Reading a nanobody interface, one step at a time

The target is a DUF488 domain-containing protein from Clostridia.

Target sequence: MLKVYTAPMNYNGDKKTLDVTVKSGEETFAPTWAMVMKTKKGEMSWAEYKKKYYEKMRESYRQNRERWQDLLEQEEIVLLCYCSSPESCHRRLLADMLVEAGAEYRGELAGGSEGNSNSRSNM

Starting nanobody, numbered sequentially along the chain: EVKLVESGGGLVQPGGSLRLSCAASGSISRLLRMGWYRQTPGKQRDLVADILGDAFMAYGDSVKGRFTISRDNTKNTVYLQMNSLKPEDTAVYYCYGLSSDSKHYWGQGTQVTVSS

The two are predicted to dock like this:
């Protein structure tokens, strides 16, 4: 059973990580650039962001089933994004989707001391 | 351990329908993914459809729009509704399951024959 954690990008612990941002992470699990740009412009609500992220994740499963299987077969993973908190972040949305598929959410891990003011969230 | 048991195969005319079922029994890791593969003699097993959790579905190109996969997670049961059947759908259909402890399970297969 996959154990899923979430953390901000400045996480400095020893658990295996998965970067799920558009800029530096795996495209399979990332939002789109359009979603990031609209969020930065204030043109997308959180409700609309959630809907589009779930739609993208359903499509990414259709396109890359093997990568989703490889993820679910791991012992544990820490999902990384730039937000300081998971509560309006796709890293928590992805964690919830993985739980629906049979994983266990183990909570948010603390990041390091730097970078918490860096506001490139939802990337 | 987990045992997958298929049912619902048989002989059907072109244009007809069948519904396959596969029930998982035994001691219990929850099945993360369940699905159906099919095989004709001399060929590798091909994906027909699978479902991850209860919301993520994928289909082989030759069955899109004609076949529908669904599951009942409370019973670890997966279904395949097969409509508009063609002679090319004739194969042995295997149930597949992936457990939460990363074990892969296959059923023994059920024959589907589409012929006049």
């Amino acid at each position: 059973m996959l154990k899923v954690y979430t953390a901000p990008m400045n996480y400095n612990g020893d658990k295996k990580t998965l970067d799920v941002t558009v800029k530096s992470g795996e495209e399979t699990f990332a939002p789109t650039w359009a979603m990031v740009m609209k969020t930065k412009k204030g043109e997308m609500s959180w409700a609309e962001y959630k809907k589009k992220y779930y739609e993208k994740m359903r499509e990414s499963y259709r396109q890359n089933r093997e990568r989703w299987q490889d993820l679910l077969e791991q012992e544990e993973i820490v999902l990384l994004c730039y937000c300081s908190s998971p509560e309006s972040c796709h890293r928590r949305l992805l964690a919830d989707m993985l739980v629906e598929a049979g994983a266990e959410y183990r909570g948010e891990l603390a990041g390091g001391s730097e970078g918490n003011s860096n506001s490139r969230s939802n990337m | 351990e987990v045992k997958l048991v298929e049912s619902g195969g048989g002989l059907v005319q072109p244009g007809g329908s069948l519904r396959l079922s596969c029930a998982a029994s035994g001691s219990i890791s929850r099945l993360l993914r369940m699905g159906w593969y099919r095989q004709t003699p001399g060929k590798q097993r091909d994906l027909v459809a699978d479902i991850l959790g209860d919301a993520f579905m994928a289909y082989g190109d030759s069955v899109k729009g004609r076949f529908t996969i669904s599951r009942d997670n409370t019973k670890n049961t997966v279904y395949l509704q097969m409509n508009s059947l063609k002679p090319e759908d004739t194969a042995v259909y295997y149930c597949y399951g992936l457990s939460s402890d990363s074990k892969h399970y296959w059923g023994q297969g059920t024959q589907v024959t589409v012929s006049s």

Every structure and every effect on binding described here is a computed prediction, not a measurement.

Would D50I, in the binder's CDR2, make a stronger or a weaker candidate? Far weaker, the prediction says. The binder's D50 lies against target R65, forms a salt bridge with it and hydrogen bonds to target Y61. Isoleucine can make neither polar bond, which probably explains why no reliable complex emerges. The starting design remains the parent sequence, against which the next step is judged.

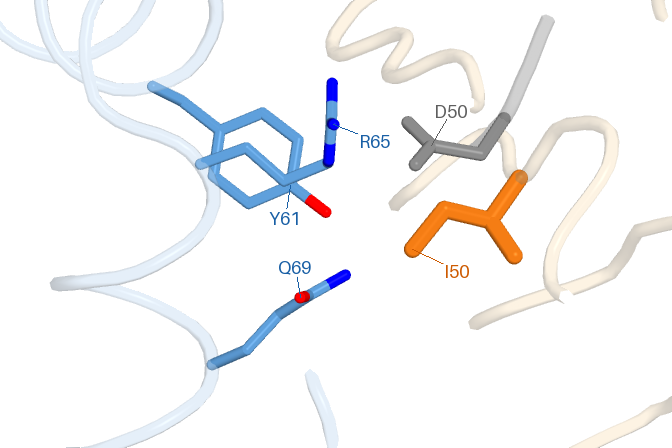
D50I beside target Y61, R65 and Q69, with the old side chain in gray, the new one in orange and target residues in blue. Dashes in these pictures mark polar contacts in a single prediction; the text goes by what most predictions agree on, which may be fewer bonds.

Is a binder with L32F in CDR1 better than the parent sequence? No, they are predicted to be on par. The leucine rests against target G102, while the phenylalanine reaches L72 and A101 instead. Trading one small patch of contact for another apparently earns nothing, so the leucine stays.

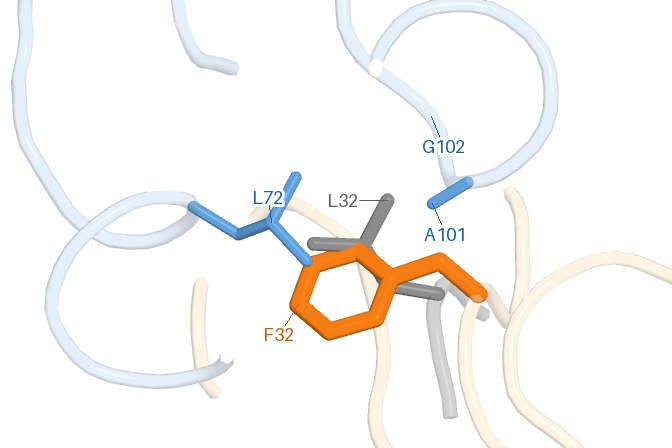
L32F with target L72, A101 and G102.

Would M57T in CDR2, together with L98H in CDR3, compromise the binder's hold? Unlikely; the modelled hold tightens greatly. Binder residue 57 only grazes target Y61 and R62 in either form, and residue 98 lies against target Q69 in either form, though histidine offers that amide a more polar neighbor. The clearer changes are elsewhere. Binder R33 gains a salt bridge to target E66 and stops leaning on Q69, while binder H104 loses its hydrogen bond to target E73 and binder S102 sits less snugly there. The new salt bridge may contribute, but we cannot divide the credit between the replacements. Both enter the parent sequence.

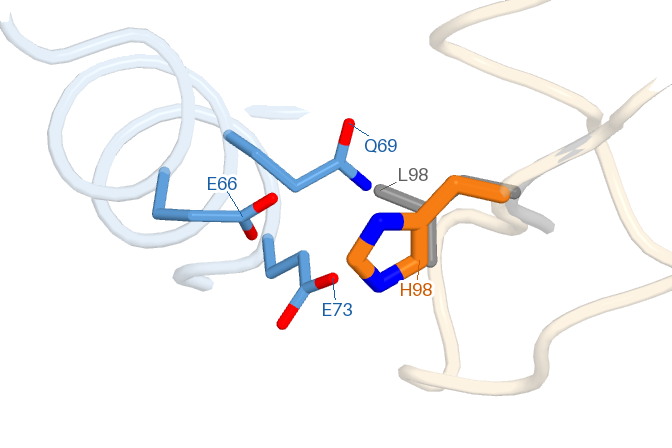
L98H with target E66, Q69 and E73, the old binder superimposed on the new pose.

Is a variant with D54S in CDR2 and S102L in CDR3 likely to gain or lose affinity? It is predicted to lose some. The new serine at 54 hydrogen bonds to target E100, which the aspartate hardly reached. At 102, however, a hydrogen bond to target E73 gives way to mere contact with leucine, and binder R33 loses its bridge to target E66. Those polar losses plausibly outweigh the gain, and the pair is dropped.

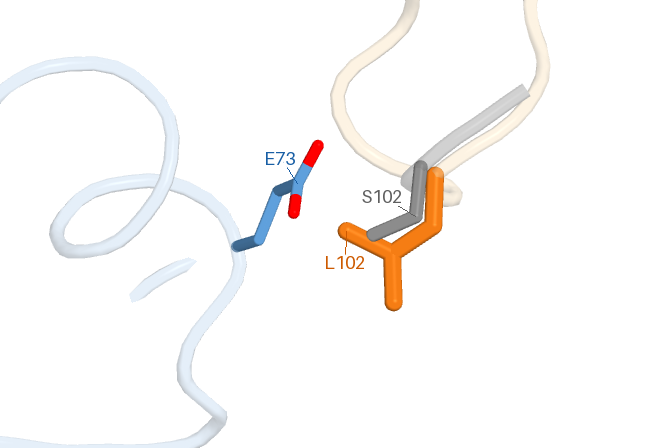
S102L beside target E73, the old binder superimposed on the new pose.

Is D50T worth synthesizing if we want tighter binding? No, it is expected to bind far worse, and no trustworthy pose is found. Threonine is polar, but it is uncharged and cannot replace the aspartate's salt bridge to target R65. Polarity alone does not seem to be enough, so the binder keeps D50.

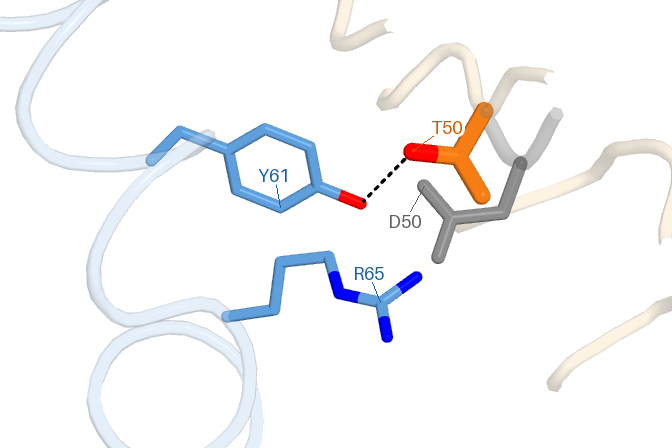
D50T with target Y61 and R65.

Do F56L in CDR2 and H98K in CDR3 leave the binder better or worse off? Far worse, by prediction. The binder's F56 nestles among target R58, Y61, W68, M97 and A101, whereas leucine here touches only Y61 and W68. Lysine at 98 still meets target Q69 but adds a positive charge, and binder K64 now sits close to the similarly charged target R62. This step cannot tell us which replacement is responsible, and neither is kept.

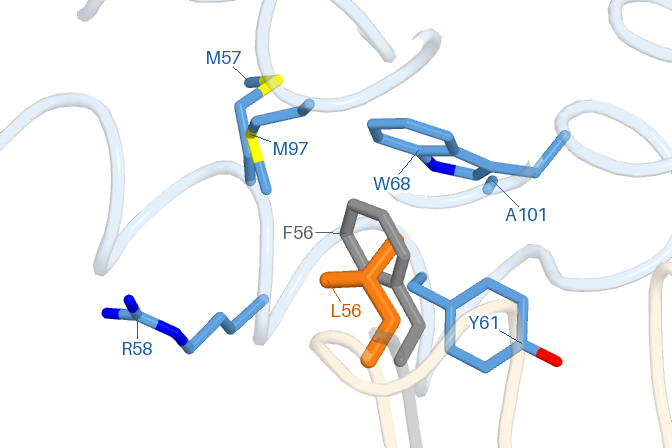
F56L among target M57, R58, Y61, W68, M97 and A101.

Would D54S on its own make a stronger or a weaker candidate? Stronger, it seems from the model. Both side chains only brush target E100, so no new contact explains the gain. A reasonable inference is that it helps to remove a negative charge near a glutamate. The result also points to S102L as the liability in the earlier pair. D54S joins the parent sequence.

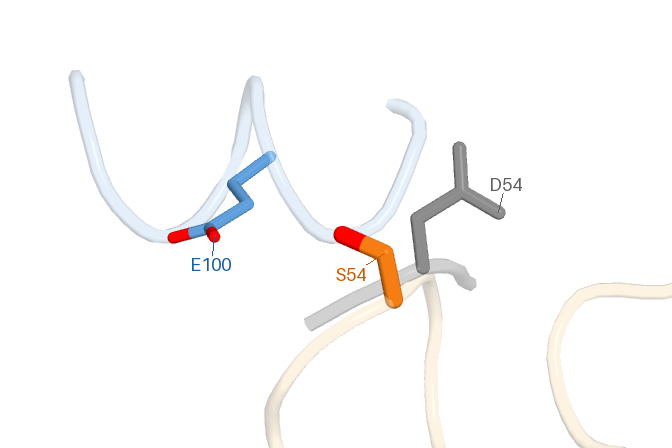
D54S beside target E100.

Is the version with I51F and F56N, both in CDR2, a better binder than the parent sequence? No, it is predicted to be a much poorer one, with no dependable pose. Asparagine puts a small polar amide where phenylalanine met the largely hydrophobic patch around target Y61, W68 and M97. The binder's I51 scarcely reaches target Y61, so a bulky ring there might instead disturb the nanobody's own structure. Either could be costly, and both are discarded.

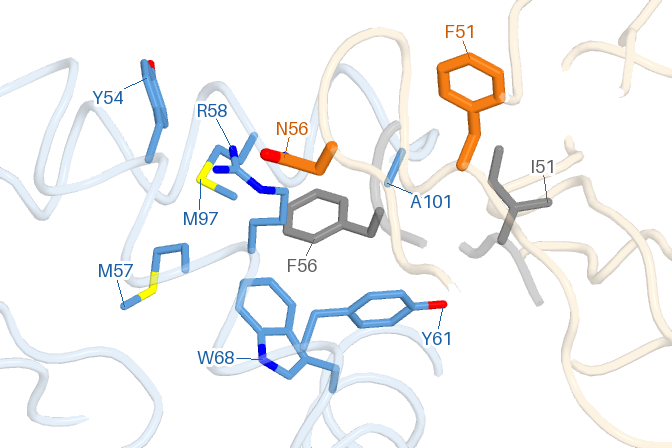
F56N and I51F with target Y54, M57, R58, Y61, W68, M97 and A101.

Would L32V in CDR1 and G53S in CDR2 compromise the hold? Unlikely; the predicted hold stays about the same. Valine keeps the contacts that leucine now makes with target Q69 and L72, and serine settles against target E100, which glycine only skimmed. Meanwhile binder R33 loses a hydrogen bond to the backbone of target R65, and binder L52 loses contact with target W68. Gains and losses may cancel, and the parent sequence stands.

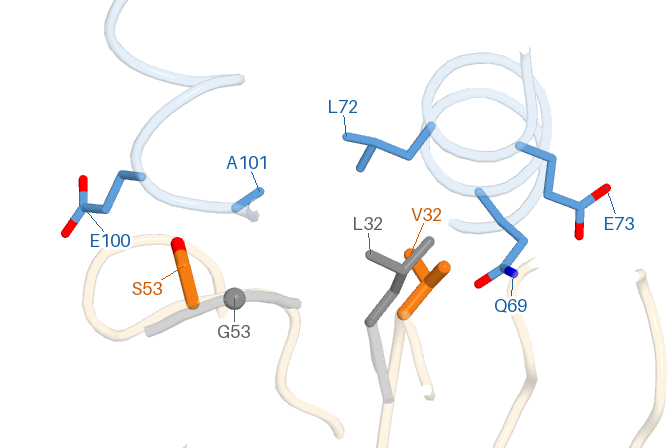
L32V and G53S with target Q69, L72, E73, E100 and A101.

Should A55I with F56L, neighbors in CDR2, gain or lose affinity? The pair is predicted to gain. Isoleucine lies against target E100, which alanine hardly touched. Leucine retains target R58, Y61, W68 and M97, giving up only A101. Binder S54 now hydrogen bonds to E100, with a backbone bond as well, and binder R33 comes to rest on target Y61. The loop appears better seated, though neither replacement can claim that alone. Leucine is evidently acceptable at 56 in this setting, which casts suspicion on H98K in the earlier pairing without proving the case. Both replacements go forward.

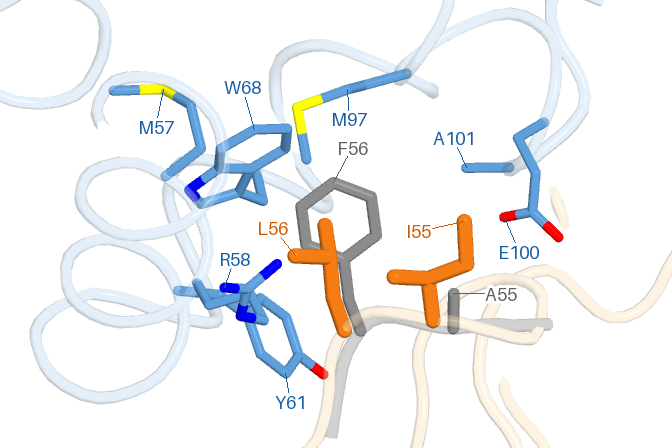
F56L and A55I with target M57, R58, Y61, W68, M97, E100 and A101.

Is a variant with L32A and L56V worth making for tighter binding? No, its predicted binding is far worse, and it finds no convincing pose. Both replacements shorten a binder leucine, one facing target Q69 and L72, the other facing R58, Y61, W68 and M97. Too little hydrophobic surface may remain at one site or both, so the leucines stay.

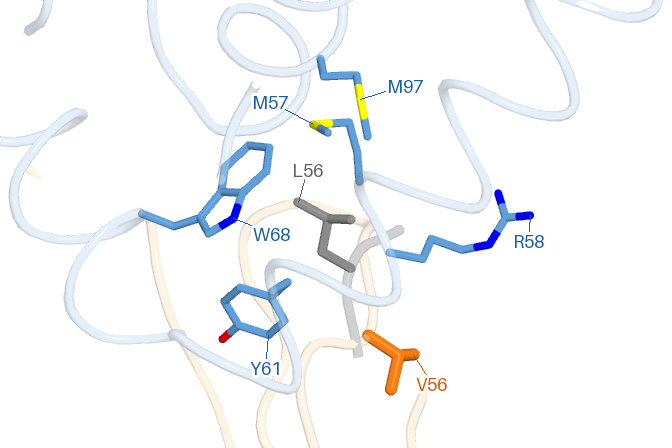
L56V with target M57, R58, Y61, W68 and M97, the variant superimposed on the earlier design's pose.

Do I55M and L56M leave the binder better or worse off? Neither; computed binding is about equal. Methionine at 55 still lies against target E100, and methionine at 56 keeps all of leucine's partners while adding target M57. A long, flexible hydrophobic chain seems an adequate substitute at both positions, but an extra contact need not be an improvement. The parent sequence is unchanged.

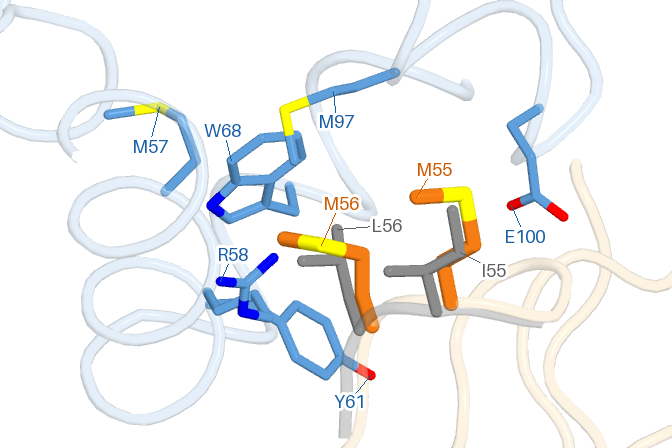
L56M and I55M with target M57, R58, Y61, W68, M97 and E100.

Would L56P make a stronger or a weaker candidate? Much weaker, the model suggests, and no credible complex forms. Proline lacks the leucine's reach toward target R58, Y61, W68 and M97, and it also constrains the CDR2 backbone. Either effect could account for the loss, and the replacement is set aside.

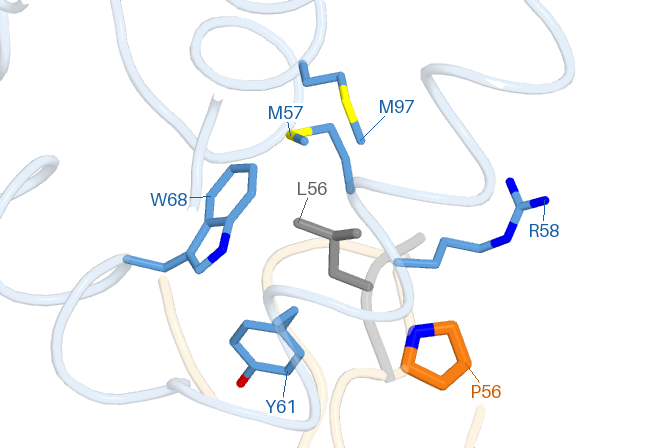
L56P with target M57, R58, Y61, W68 and M97, the variant superimposed on the earlier design's pose.

Is the version with L52V and G53Y in CDR2 better than the parent sequence? No, it is predicted to be far poorer. The binder's L52 spans target Y61, W68, L72 and A101, and valine keeps only Y61. Tyrosine at 53 does meet target A101, but other contacts loosen: binder R33 leaves Y61, D50 lies less closely against target R65, and S54 loses its backbone hydrogen bond to target E100. The shorter side chain, the bulkier neighbor or both may unseat the loop. Neither is retained.

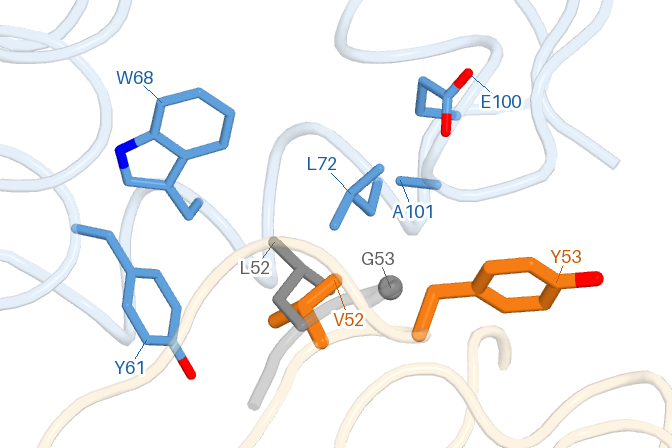
L52V and G53Y with target Y61, W68, L72, E100 and A101.

Would D50N with S102N compromise the hold? Yes, severely in the prediction, which yields no reliable pose. Asparagine at 50 has nearly the aspartate's shape but no charge to pair with target R65. At 102 it displaces the serine that hydrogen bonds to target E73. We cannot separate the two, although the result matches those of the other uncharged replacements at 50. The parent sequence keeps both residues.

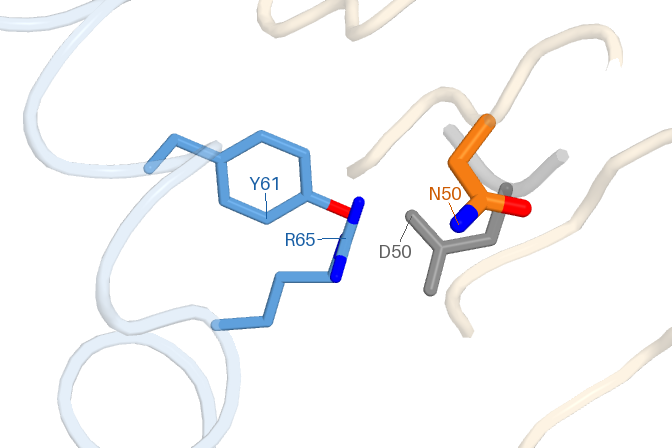
D50N with target Y61 and R65.

Is R33S, in CDR1, likely to gain or lose affinity? The predicted affinity falls. The binder's arginine sits near target R65, a like charge, so removing it might look attractive. But it also rests on target Y61 and forms a salt bridge with E66, whereas serine only skims Y61 and Q69. Binder S99 loses its backbone hydrogen bond to Q69 too, and a new contact between framework L47 and target R65 apparently does not compensate. The arginine seems to earn its place, and it stays.

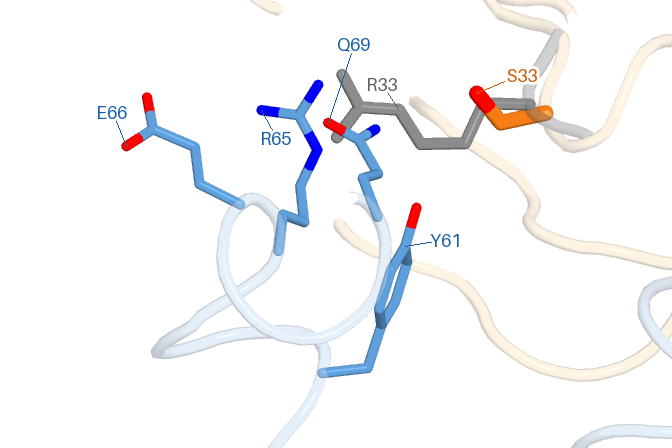
R33S with target Y61, R65, E66 and Q69.

Is R33V, combined with S100V in CDR3, worth synthesizing for tighter binding? No, it is expected to bind far worse. Valine at 33 touches target Q69 but gives up Y61 and the bridge to E66. Valine at 100 makes no lasting contact, where serine at least grazed target E73. The backbone hydrogen bonds from binder S54 to target E100 and from binder S99 to Q69 disappear, and binder D50 loosens against target R65. Losing the arginine probably matters again, though S100V may add to the cost. Both are rejected.

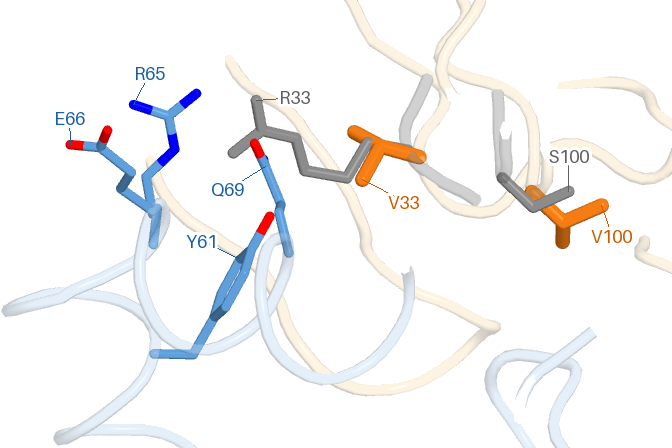
R33V and S100V with target Y61, R65, E66 and Q69.

The best design overall therefore carries D54S, A55I, F56L, M57T and L98H. It is predicted to bind far better than the starting nanobody, and its interface is modelled with confidence.

Final sequence: EVKLVESGGGLVQPGGSLRLSCAASGSISRLLRMGWYRQTPGKQRDLVADILGSILTAYGDSVKGRFTISRDNTKNTVYLQMNSLKPEDTAVYYCYGHSSDSKHYWGQGTQVTVSS

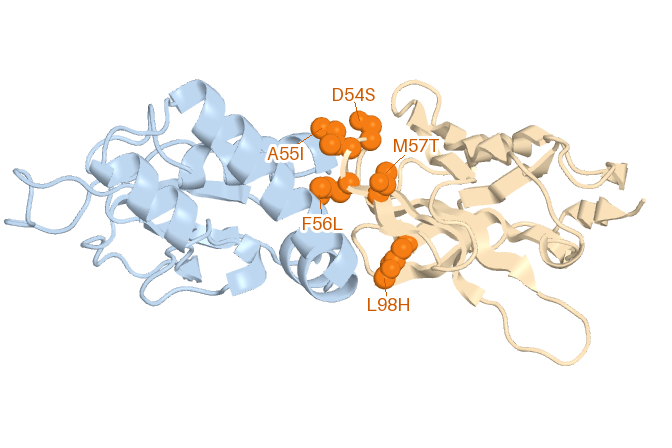
The whole final complex, with the target in pale blue, the binder in pale orange and side chains that differ from the start as orange spheres.

So what does this target want from a binder? The predictions favor two charged anchors on its helical face: binder D50, paired with target R65 and hydrogen bonded to Y61, and binder R33, paired with target E66. Beside them they favor substantial hydrophobic side chains around target Y61 and W68, with leucine at binder position 52 and leucine, methionine or phenylalanine at 56. Position 32 appears more forgiving, accepting leucine, phenylalanine or valine.

Near target E100, the predictions favor neutral serine over aspartate at binder position 54, with isoleucine or methionine at 55. In CDR3 they favor polar partners for target Q69 and E73, supplied by H98, the backbone of S99, and S102. Histidine at 98 arrived with threonine at 57, so the two are best kept together.

The predictions argue against neutralizing either charged anchor and against proline at 56. They also warn against short or polar side chains at 52 and 56 (valine at either, asparagine at 56), bulky rings at 51 or 53, lysine at 98 and leucine at 102, although each of these was tried only alongside another replacement.